# Editing a minibinder against a thioredoxin family protein

The target is a thioredoxin family protein from Betaproteobacteria: MKKSIWPLLLFVCLAVTLNSGAQAADRADQPYDESANAPAQVTQAFATAKAQGKRVLIVFGANWCGDCRMLDAEFKKPAMQSLLGANFVTVKINVGRFDKNLDVVKPYGDVIKKGIPSIVVATADRQLIYATSGGELADARGMGEDWIAEFFRGLAGKGLSR

The starting binder is a 65-residue miniprotein: SAAFRARMAKKVRAASFAVKFLLEQGDEEAARESAERFAELAPRDIRRERERRRETGGEGGEEED

Folding the sequences together gives this model.
């Protein structure tokens, strides 16, 4: 006689795990959280980077800024998310009309003076590695997505993926 | 056109910073790879701009840059 059958196999496989994609916490038209505690955002980013053996990418910008929103849209493309996620803990800091969270900007110099979006790359121990002090990204819409992708691929190249 | 040249100058400046960053990190291979990829983008953009002007100029059209 036989037995058996079944069944336990299929029941368990269906118990699903749905990653329903609740990615609504960061809206595309408002990628900067204007109510956030920016010093705490930065402190948490460095702590996470230390725990994960990564560097920190700080992005200074604002929701009114079209180039800032375009840059954020590029960051959300799958290839860019993978590249940045492998190399950085990324934190976005609202600077308002160049009048918010300037205490967070100040340790890195005049990095927003020539325009936003601007970035800082630092080690998990808060050593400055790179900053876009000359407004290099302030015309992100005019640069186009191919140039932006190669710019960040360069910054996140093999030398950054330690 | 003046607008195209201004955009290209900004792109080249950004590329120079990215390559310089990799050299300062001591990663000469990554810096070379980055520079090579940027070197592919600029001629492509210049070629596309020339083709647009040739199509417009060949028909008597105009581009305002």
């Amino acid at each position: 006689m036989k037995k058996s059958i079944w069944p336990l196999l299929l029941f368990v496989c269906l118990a699903v795990t749905l990653n329903s994609g609740a990615q609504a916490a960061d809206r595309a038209d408002q990628p900067y959280d204007e109510s956030a505690n920016a010093p705490a955002q930065v402190t948490q980013a460095f702590a996470t980077a230390k725990a994960q053996g990564k560097r920190v990418l700080i992005v200074f910008g604002a929701n009114w800024c079209g180039d800032c929103r375009m840059l954020d849209a590029e960051f959300k493309k799958p290839a860019m998310q993978s590249l940045l996620g492998a190399n950085f803990v990324t934190v976005k800091i609202n600077v308002g009309r160049f009048d918010k969270n300037l205490d967070v900007v100040k340790p890195y110099g005049d990095v927003i003076k020539k325009g936003i979006p601007s970035i800082v790359v630092a080690t998990a121990d808060r050593q400055l590695i790179y900053a876009t002090s000359g407004g290099e990204l302030a015309d992100a819409r005019g640069m186009g997505e191919d140039w932006i992708a190669e710019f960040f691929r360069g910054l996140a190249g093999k030398g950054l993926s330690r | 056109s003046a607008a195209f040249r201004a955009r290209m100058a900004k792109k080249v400046r950004a590329a120079s910073f990215a390559v310089k960053f990799l050299l300062e990190q001591g990663d000469e291979e990554a810096a070379r790879e980055s520079a090579e990829r940027f070197a592919e983008l600029a001629p492509r953009d210049i070629r596309r701009e020339r083709e647009r002007r040739r199509e417009t100029g060949g028909e008597g059209g105009e581009e305002e840059d």

The site centers on a helical stretch of the target, from Gly142 to Leu155, which mixes hydrophobic residues (Met143, Trp147, Phe151, Leu155) with charged ones (Asp146, Glu150, Arg153). Nearby, the target has Arg55, Ile129 and Tyr130 on strands, and Glu136, Asp139 and Gly157 in loops.

Every structure and change in binding here is predicted, not measured. Each step edits the running best, initially the starting binder, which has two helices and no reliably predicted position on the target.

## 1. Arg7→Met and Lys10→Met

There is reason to expect that Arg7→Met and Lys10→Met together leave binding about the same. Two positive side chains on the binder's first helix become hydrophobic, but its placement stays uncertain, so there are no contacts to compare. Neither edit is kept.

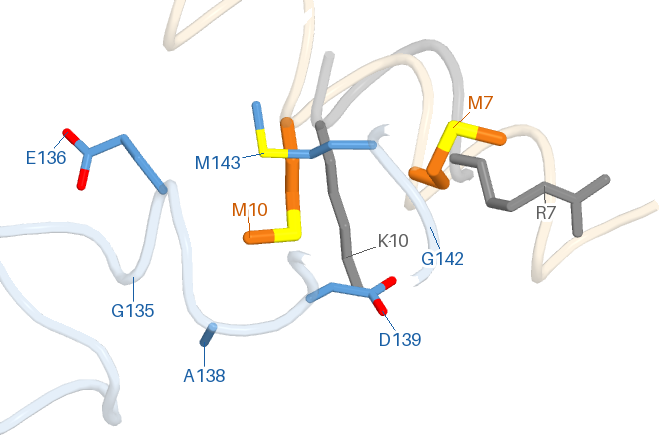
Arg7→Met and Lys10→Met near target Glu136, Asp139 and Met143, with old side chains gray, new ones orange and target residues blue. Here and below, any dashes link polar atoms that lie close in one sampled model; the discussion ignores those that don't recur across predictions.

## 2. Gly58→Glu

With Gly58→Glu, the interface is likely about as good as that of the running best. The edit adds negative charge to the binder's already acidic tail, and the binder still has no settled position. Glycine stays.

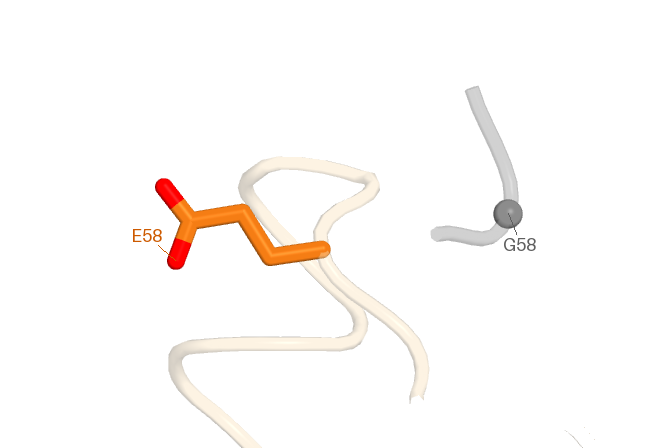
Gly58→Glu, with the old binder laid onto the new pose and no target residue close enough to draw.

## 3. Phe17→Gln and Leu41→Lys

The variant with Phe17→Gln and Leu41→Lys is predicted to bind less tightly than the running best. Each helix trades a hydrophobic side chain for a polar one. Neither version docks convincingly, so contacts cannot explain the decline or assign it to either edit. Both are dropped.

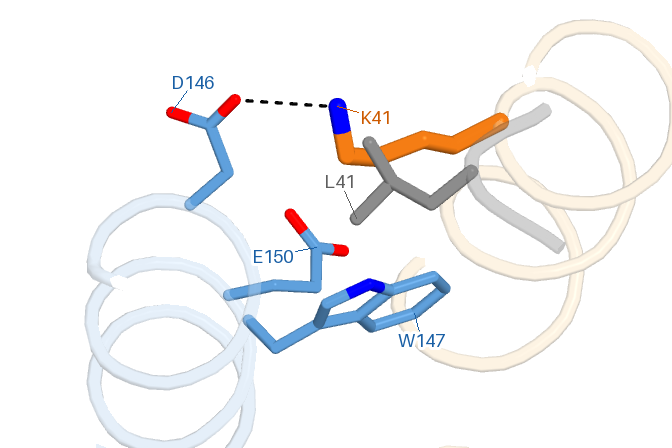
Leu41→Lys beside target Asp146, Trp147 and Glu150.

## 4. Ala18→Ile

With Ala18→Ile in place, the binder is expected to bind better. It now takes up a defined position, with Ile18 on the first helix resting against the target's Phe151, Gly154 and Leu155. Glycine has no side chain and leaves a hollow in the helix surface, which isoleucine probably fills better than alanine. This becomes the running best.

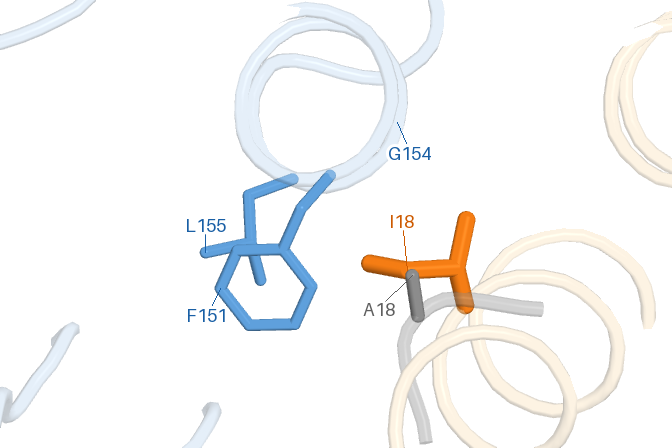
Ala18→Ile beside target Phe151, Gly154 and Leu155.

## 5. Leu41→Gln

Here Leu41→Gln keeps predicted binding roughly steady. On the second helix, leucine lies against the target's Asp146, Trp147 and Glu150, while glutamine gives up Glu150. The binder's Asp45 loses its hydrogen bond to target Trp147, but its Arg7 and Ala14 gain contact with target Met143 and Trp147, respectively. These changes may offset each other, and the partly charged surroundings seem to tolerate a polar side chain. Leucine stays.

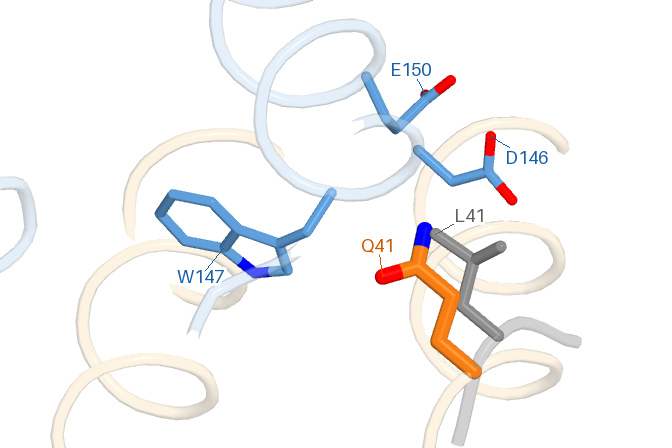
Leu41→Gln beside target Asp146, Trp147 and Glu150.

## 6. Glu63→Asp

After Glu63→Asp, affinity will probably stay put. The edit shortens a side chain in the binder's tail without changing its charge, and neither version makes lasting contact with the target. It is not kept.

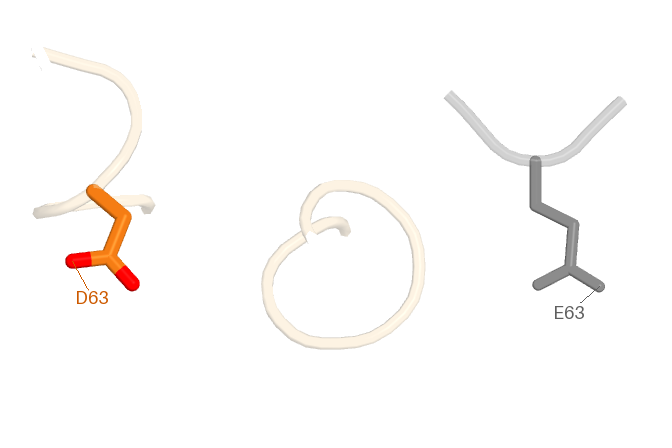
Glu63→Asp, with the old binder laid onto the new pose and no target residue close enough to draw.

## 7. Ala3→Lys and Val12→Leu

There is reason to expect that Ala3→Lys and Val12→Leu together strengthen binding. Both sit on the first helix. Position 3 has no lasting target contact before or after, while Leu12 just grazes the target's Trp147, which valine does not reach. The binder's Arg44 also comes to rest on target Asp146.

These small changes explain little. Leucine favors helices more than valine does, which might help, but neither edit can be credited alone. Both join the running best.

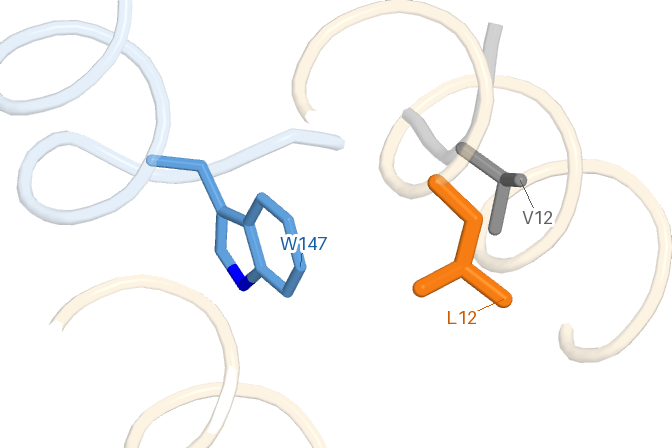
Val12→Leu beside target Trp147.

## 8. Lys10→Trp and Leu22→Trp

With Lys10→Trp and Leu22→Trp, the interface is likely worse than that of the running best. On the first helix, Lys10 only brushes target Gly135, and Leu22 brushes target Gly154 and Gly157. Trp10 covers the target's Gly135, Ala138 and Asp139 and hydrogen-bonds to its Glu136 backbone. Trp22 leans on target Gly157 and bonds to the Gly154 backbone.

The binder shifts, however, gaining contact around target Gly134 and Glu136 while its Lys11 loses a hydrogen bond to the target's Met143 backbone. The bulky rings may push it into a poorer fit. Both are dropped.

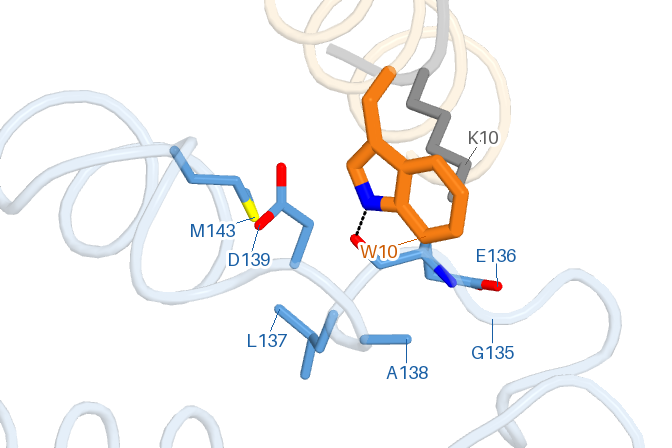
Lys10→Trp beside the target stretch from Gly135 to Asp139, and Met143.

## 9. Ile18→Ala

The Ile18→Ala variant is predicted to bind less tightly than the running best. Alanine still meets the target's Phe151 but no longer reaches Gly154 or Leu155. The binder's Met8 gains contact with target Trp147, and its Lys11 loses the bond to the target's Met143 backbone. This reversal of step 4 supports the idea that the hollow needs filling, and isoleucine stays.

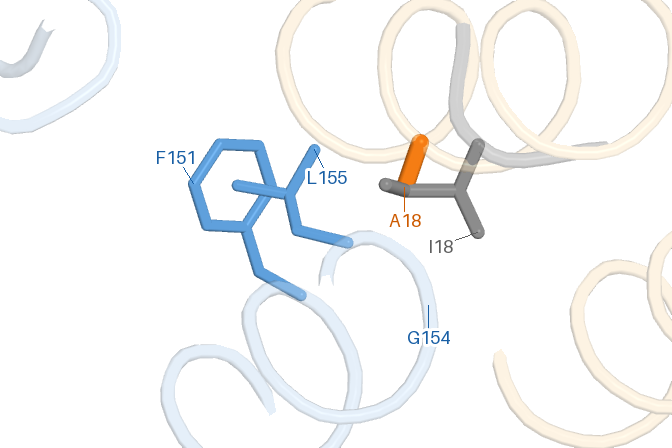
Ile18→Ala beside target Phe151, Gly154 and Leu155.

## 10. Arg7→His

With Arg7→His in place, the binder is expected to bind worse. Both side chains lie against target Gly142, but arginine's salt bridge to target Asp139 becomes a plain hydrogen bond, even as the binder's Lys10 pairs with that aspartate. Shorter and mostly neutral, histidine is probably a poorer partner for the acid. Methionine's apparent harmlessness here in step 1 came before the binder had a defined position. Arginine stays.

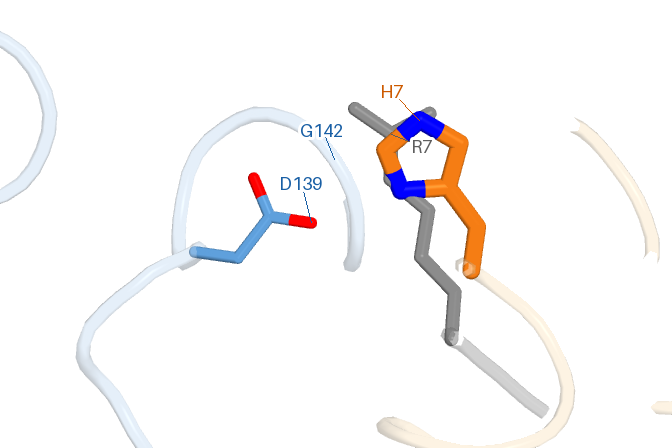
Arg7→His beside target Asp139 and Gly142.

## 11. Phe21→Arg and Arg37→Ile

Here Phe21→Arg and Arg37→Ile lower predicted binding sharply. On the first helix, Phe21 rests on the target's Ile129 and Leu155, whereas arginine leaves them for Tyr130. On the second, Ile37 still touches target Glu150 but cannot form Arg37's salt bridge to it, though it does remove a positive charge near target Arg153. Lost hydrophobic packing, the lost charge pair or both could be responsible. Neither edit is kept.

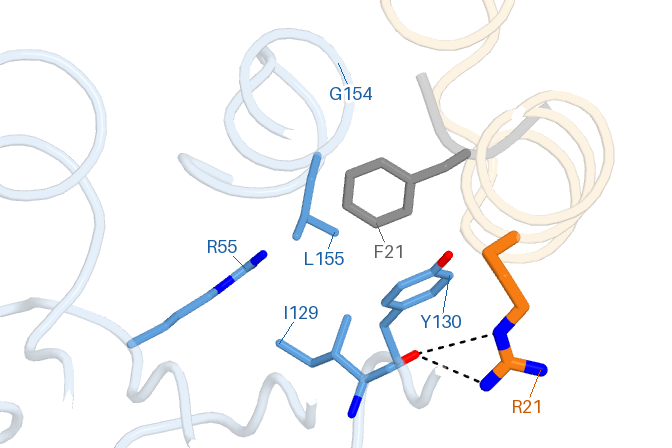
Phe21→Arg beside target Ile129, Tyr130 and Leu155.

## 12. Phe38→Lys

After Phe38→Lys, affinity will probably fall steeply. Phe38, on the second helix, sits against the target's Trp147 and Glu150, and with lysine the binder no longer docks reliably. A flexible, charged chain seems a poor substitute for a ring beside tryptophan, even with an acid nearby. Phenylalanine stays.

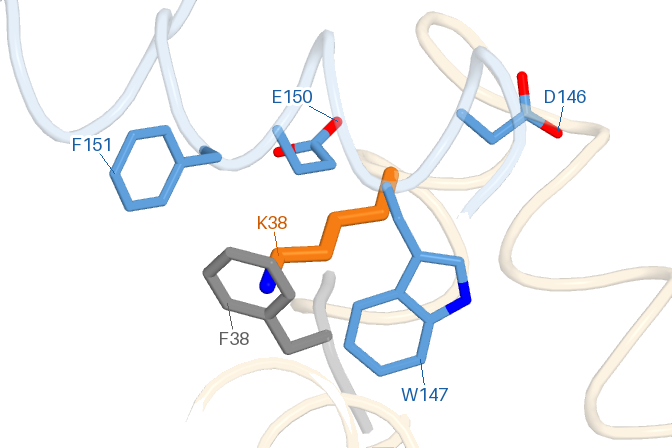
Phe38→Lys, laid onto the earlier design's pose, beside target Asp146, Trp147, Glu150 and Phe151.

## 13. Ile18→Tyr

There is reason to expect that Ile18→Tyr makes binding much weaker. Isoleucine's fit against the target's Phe151, Gly154 and Leu155 gives way to an uncertain placement of the whole binder. Alanine appears too small for this spot, and tyrosine, with its rigid ring and polar tip, is probably too large. Isoleucine stays.

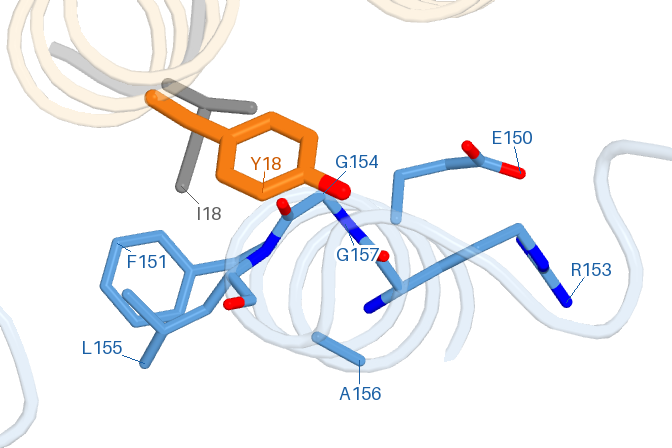
Ile18→Tyr, laid onto the earlier design's pose, near target Phe151, Gly154 and Leu155.

## 14. Phe17→Ser

With Phe17→Ser, the interface is likely far better than that of the running best. Phenylalanine simply leans on the target's Tyr130, while serine keeps that contact and adds a hydrogen bond. The binder's Met8, Ala14 and Ile18 gain contact with target Trp147, Glu136 and Tyr130, respectively, although its Lys11 loses the bond to the target's Met143 backbone.

A small side chain may let the first helix settle more snugly. The larger glutamine of step 3 came with another edit on an unplaced binder, so it offers no clean comparison. Ser17 joins the running best.

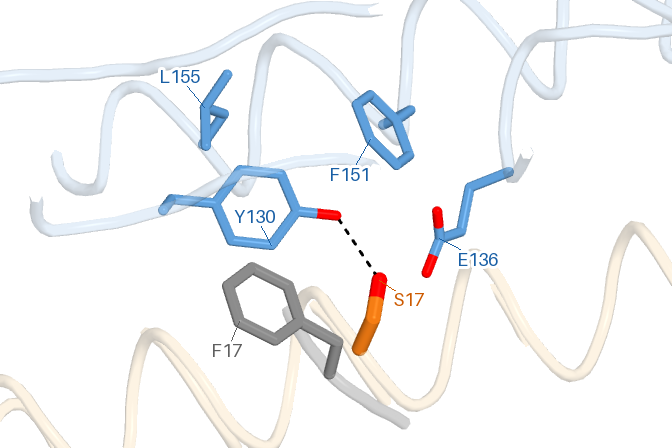
Phe17→Ser beside target Tyr130, Glu136, Phe151 and Leu155.

## 15. Lys11→Trp and Phe38→Thr

The variant with Lys11→Trp and Phe38→Thr is predicted to bind far less tightly than the running best. Trp11, like lysine, touches the target's Met143 and Trp147. Thr38 stays against target Trp147 and makes a backbone hydrogen bond to it, but loses phenylalanine's contact with Glu150 and Phe151.

Despite gains along the first helix, the binder's Met8 and Ala42 leave target Trp147, and its Arg44 leaves target Asp146. Losing the ring at 38 would fit step 12, but Trp11 may contribute too. Both are dropped.

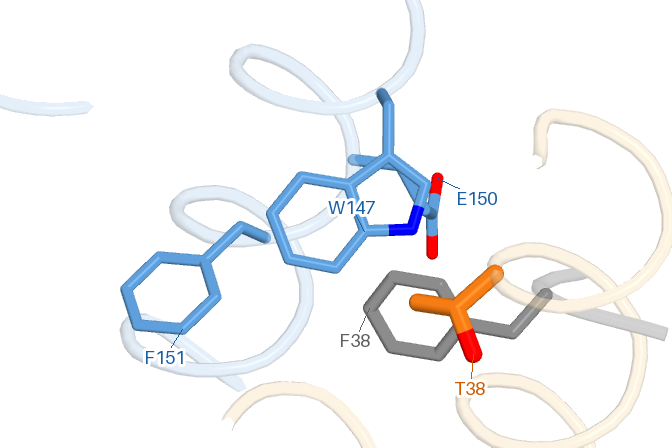
Phe38→Thr beside target Trp147, Glu150 and Phe151.

## 16. Leu22→Val and Asp45→Ser

With Leu22→Val and Asp45→Ser in place, the binder is expected to bind much worse. Valine keeps leucine's contact with target Gly154, but serine, on the second helix, loses aspartate's hydrogen bond to target Trp147. The binder's Met8, Ala42 and Arg44 again lose their packing, despite new contacts from its Lys11, Ala15 and Gln25.

The hydrogen bond alone may not explain this, since step 5 loses it at little predicted cost. The two edits cannot be separated, and neither is kept.

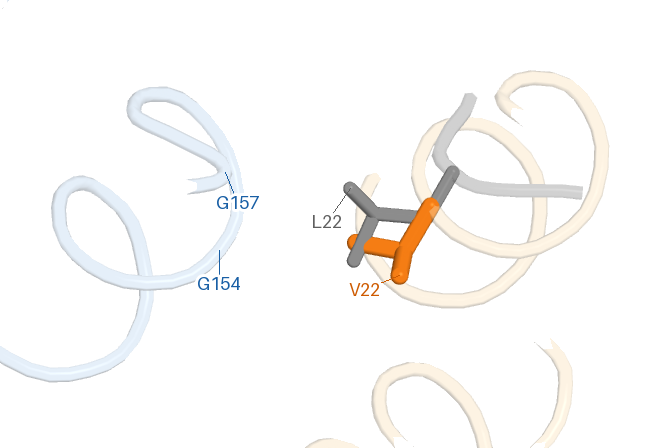
Leu22→Val beside target Gly154 and Gly157.

## 17. Ala14→Arg

Here Ala14→Arg greatly lowers predicted binding. Ala14, on the first helix, tucks against the target's Glu136 and Phe151. Arginine leaves Phe151, touches target Glu136 and Met143, bonds to the Glu136 backbone and forms a salt bridge with Asp139. The binder's Lys10 also pairs with that aspartate, while its Arg7 loses it. The new polar contacts apparently do not repay the loss of a close fit, so alanine stays.

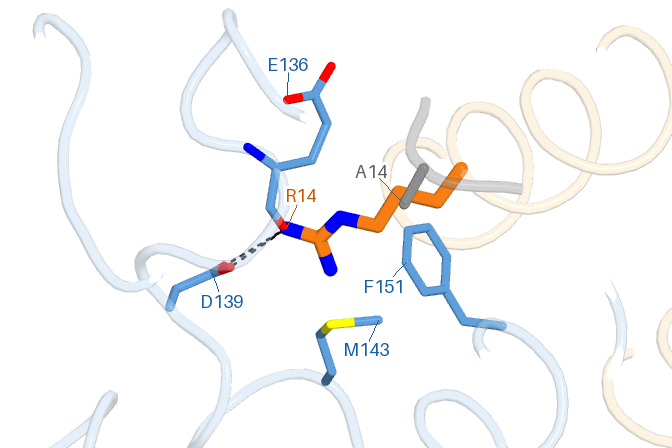
Ala14→Arg beside target Glu136, Asp139, Met143 and Phe151.

## 18. Glu33→Tyr

After Glu33→Tyr, affinity will probably change little. Glutamate, on the second helix, has no lasting target contact, and tyrosine only skims the target's Arg153. The binder's Ala30 also meets target Gly157. Such peripheral contacts seem to add little, and the edit is not kept.

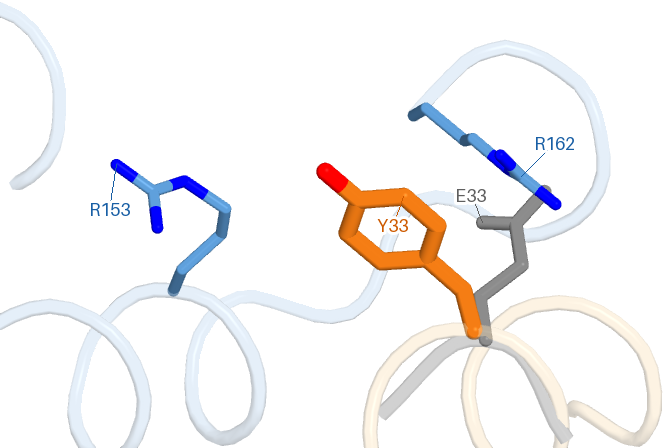
Glu33→Tyr near target Arg153 and Arg162.

## The final design

The best design overall comes from step 14 and carries Ala3→Lys, Val12→Leu, Phe17→Ser and Ala18→Ile. It has a confidently modelled interface and is predicted to bind far better than the starting binder.

Its sequence is: SAKFRARMAKKLRAASSIVKFLLEQGDEEAARESAERFAELAPRDIRRERERRRETGGEGGEEED

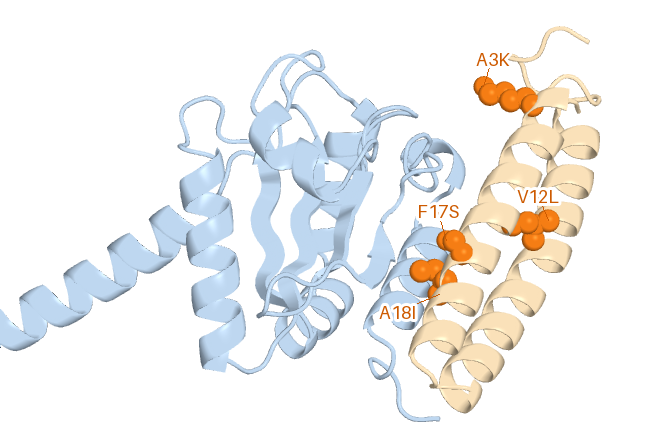
The final complex, with the target pale blue, the binder pale orange and side chains that differ from the start as orange spheres.

## What this target wants from a binder

The predictions favor a hydrophobic center with carefully sized side chains. Binder position 18 suits a medium, branched residue against the target's Phe151, Gly154 and Leu155. Position 38 suits phenylalanine against target Trp147 and Phe151. Small residues are favored nearby: alanine at 14, and serine at 17 to hydrogen-bond with target Tyr130. The binder's Met8, Lys11, Leu41 and Ala42 surround target Trp147, while its Phe21 covers target Ile129, Tyr130 and Leu155.

Around this center, the modelled interface pairs binder Arg7, Arg37 and Arg44 with target Asp139, Glu150 and Asp146, respectively. Binder Gln25 hydrogen-bonds to target Arg55, and binder Asp45 to target Trp147. Of these polar residues, only Arg7 is tested alone, and it is favored over histidine.

The predictions argue against tyrosine or alanine at 18, lysine at 38, arginine at 14 and tryptophans at 10 and 22 together, and they show no gain from the tail edits. They favor a snug fit over extra contacts made by larger side chains.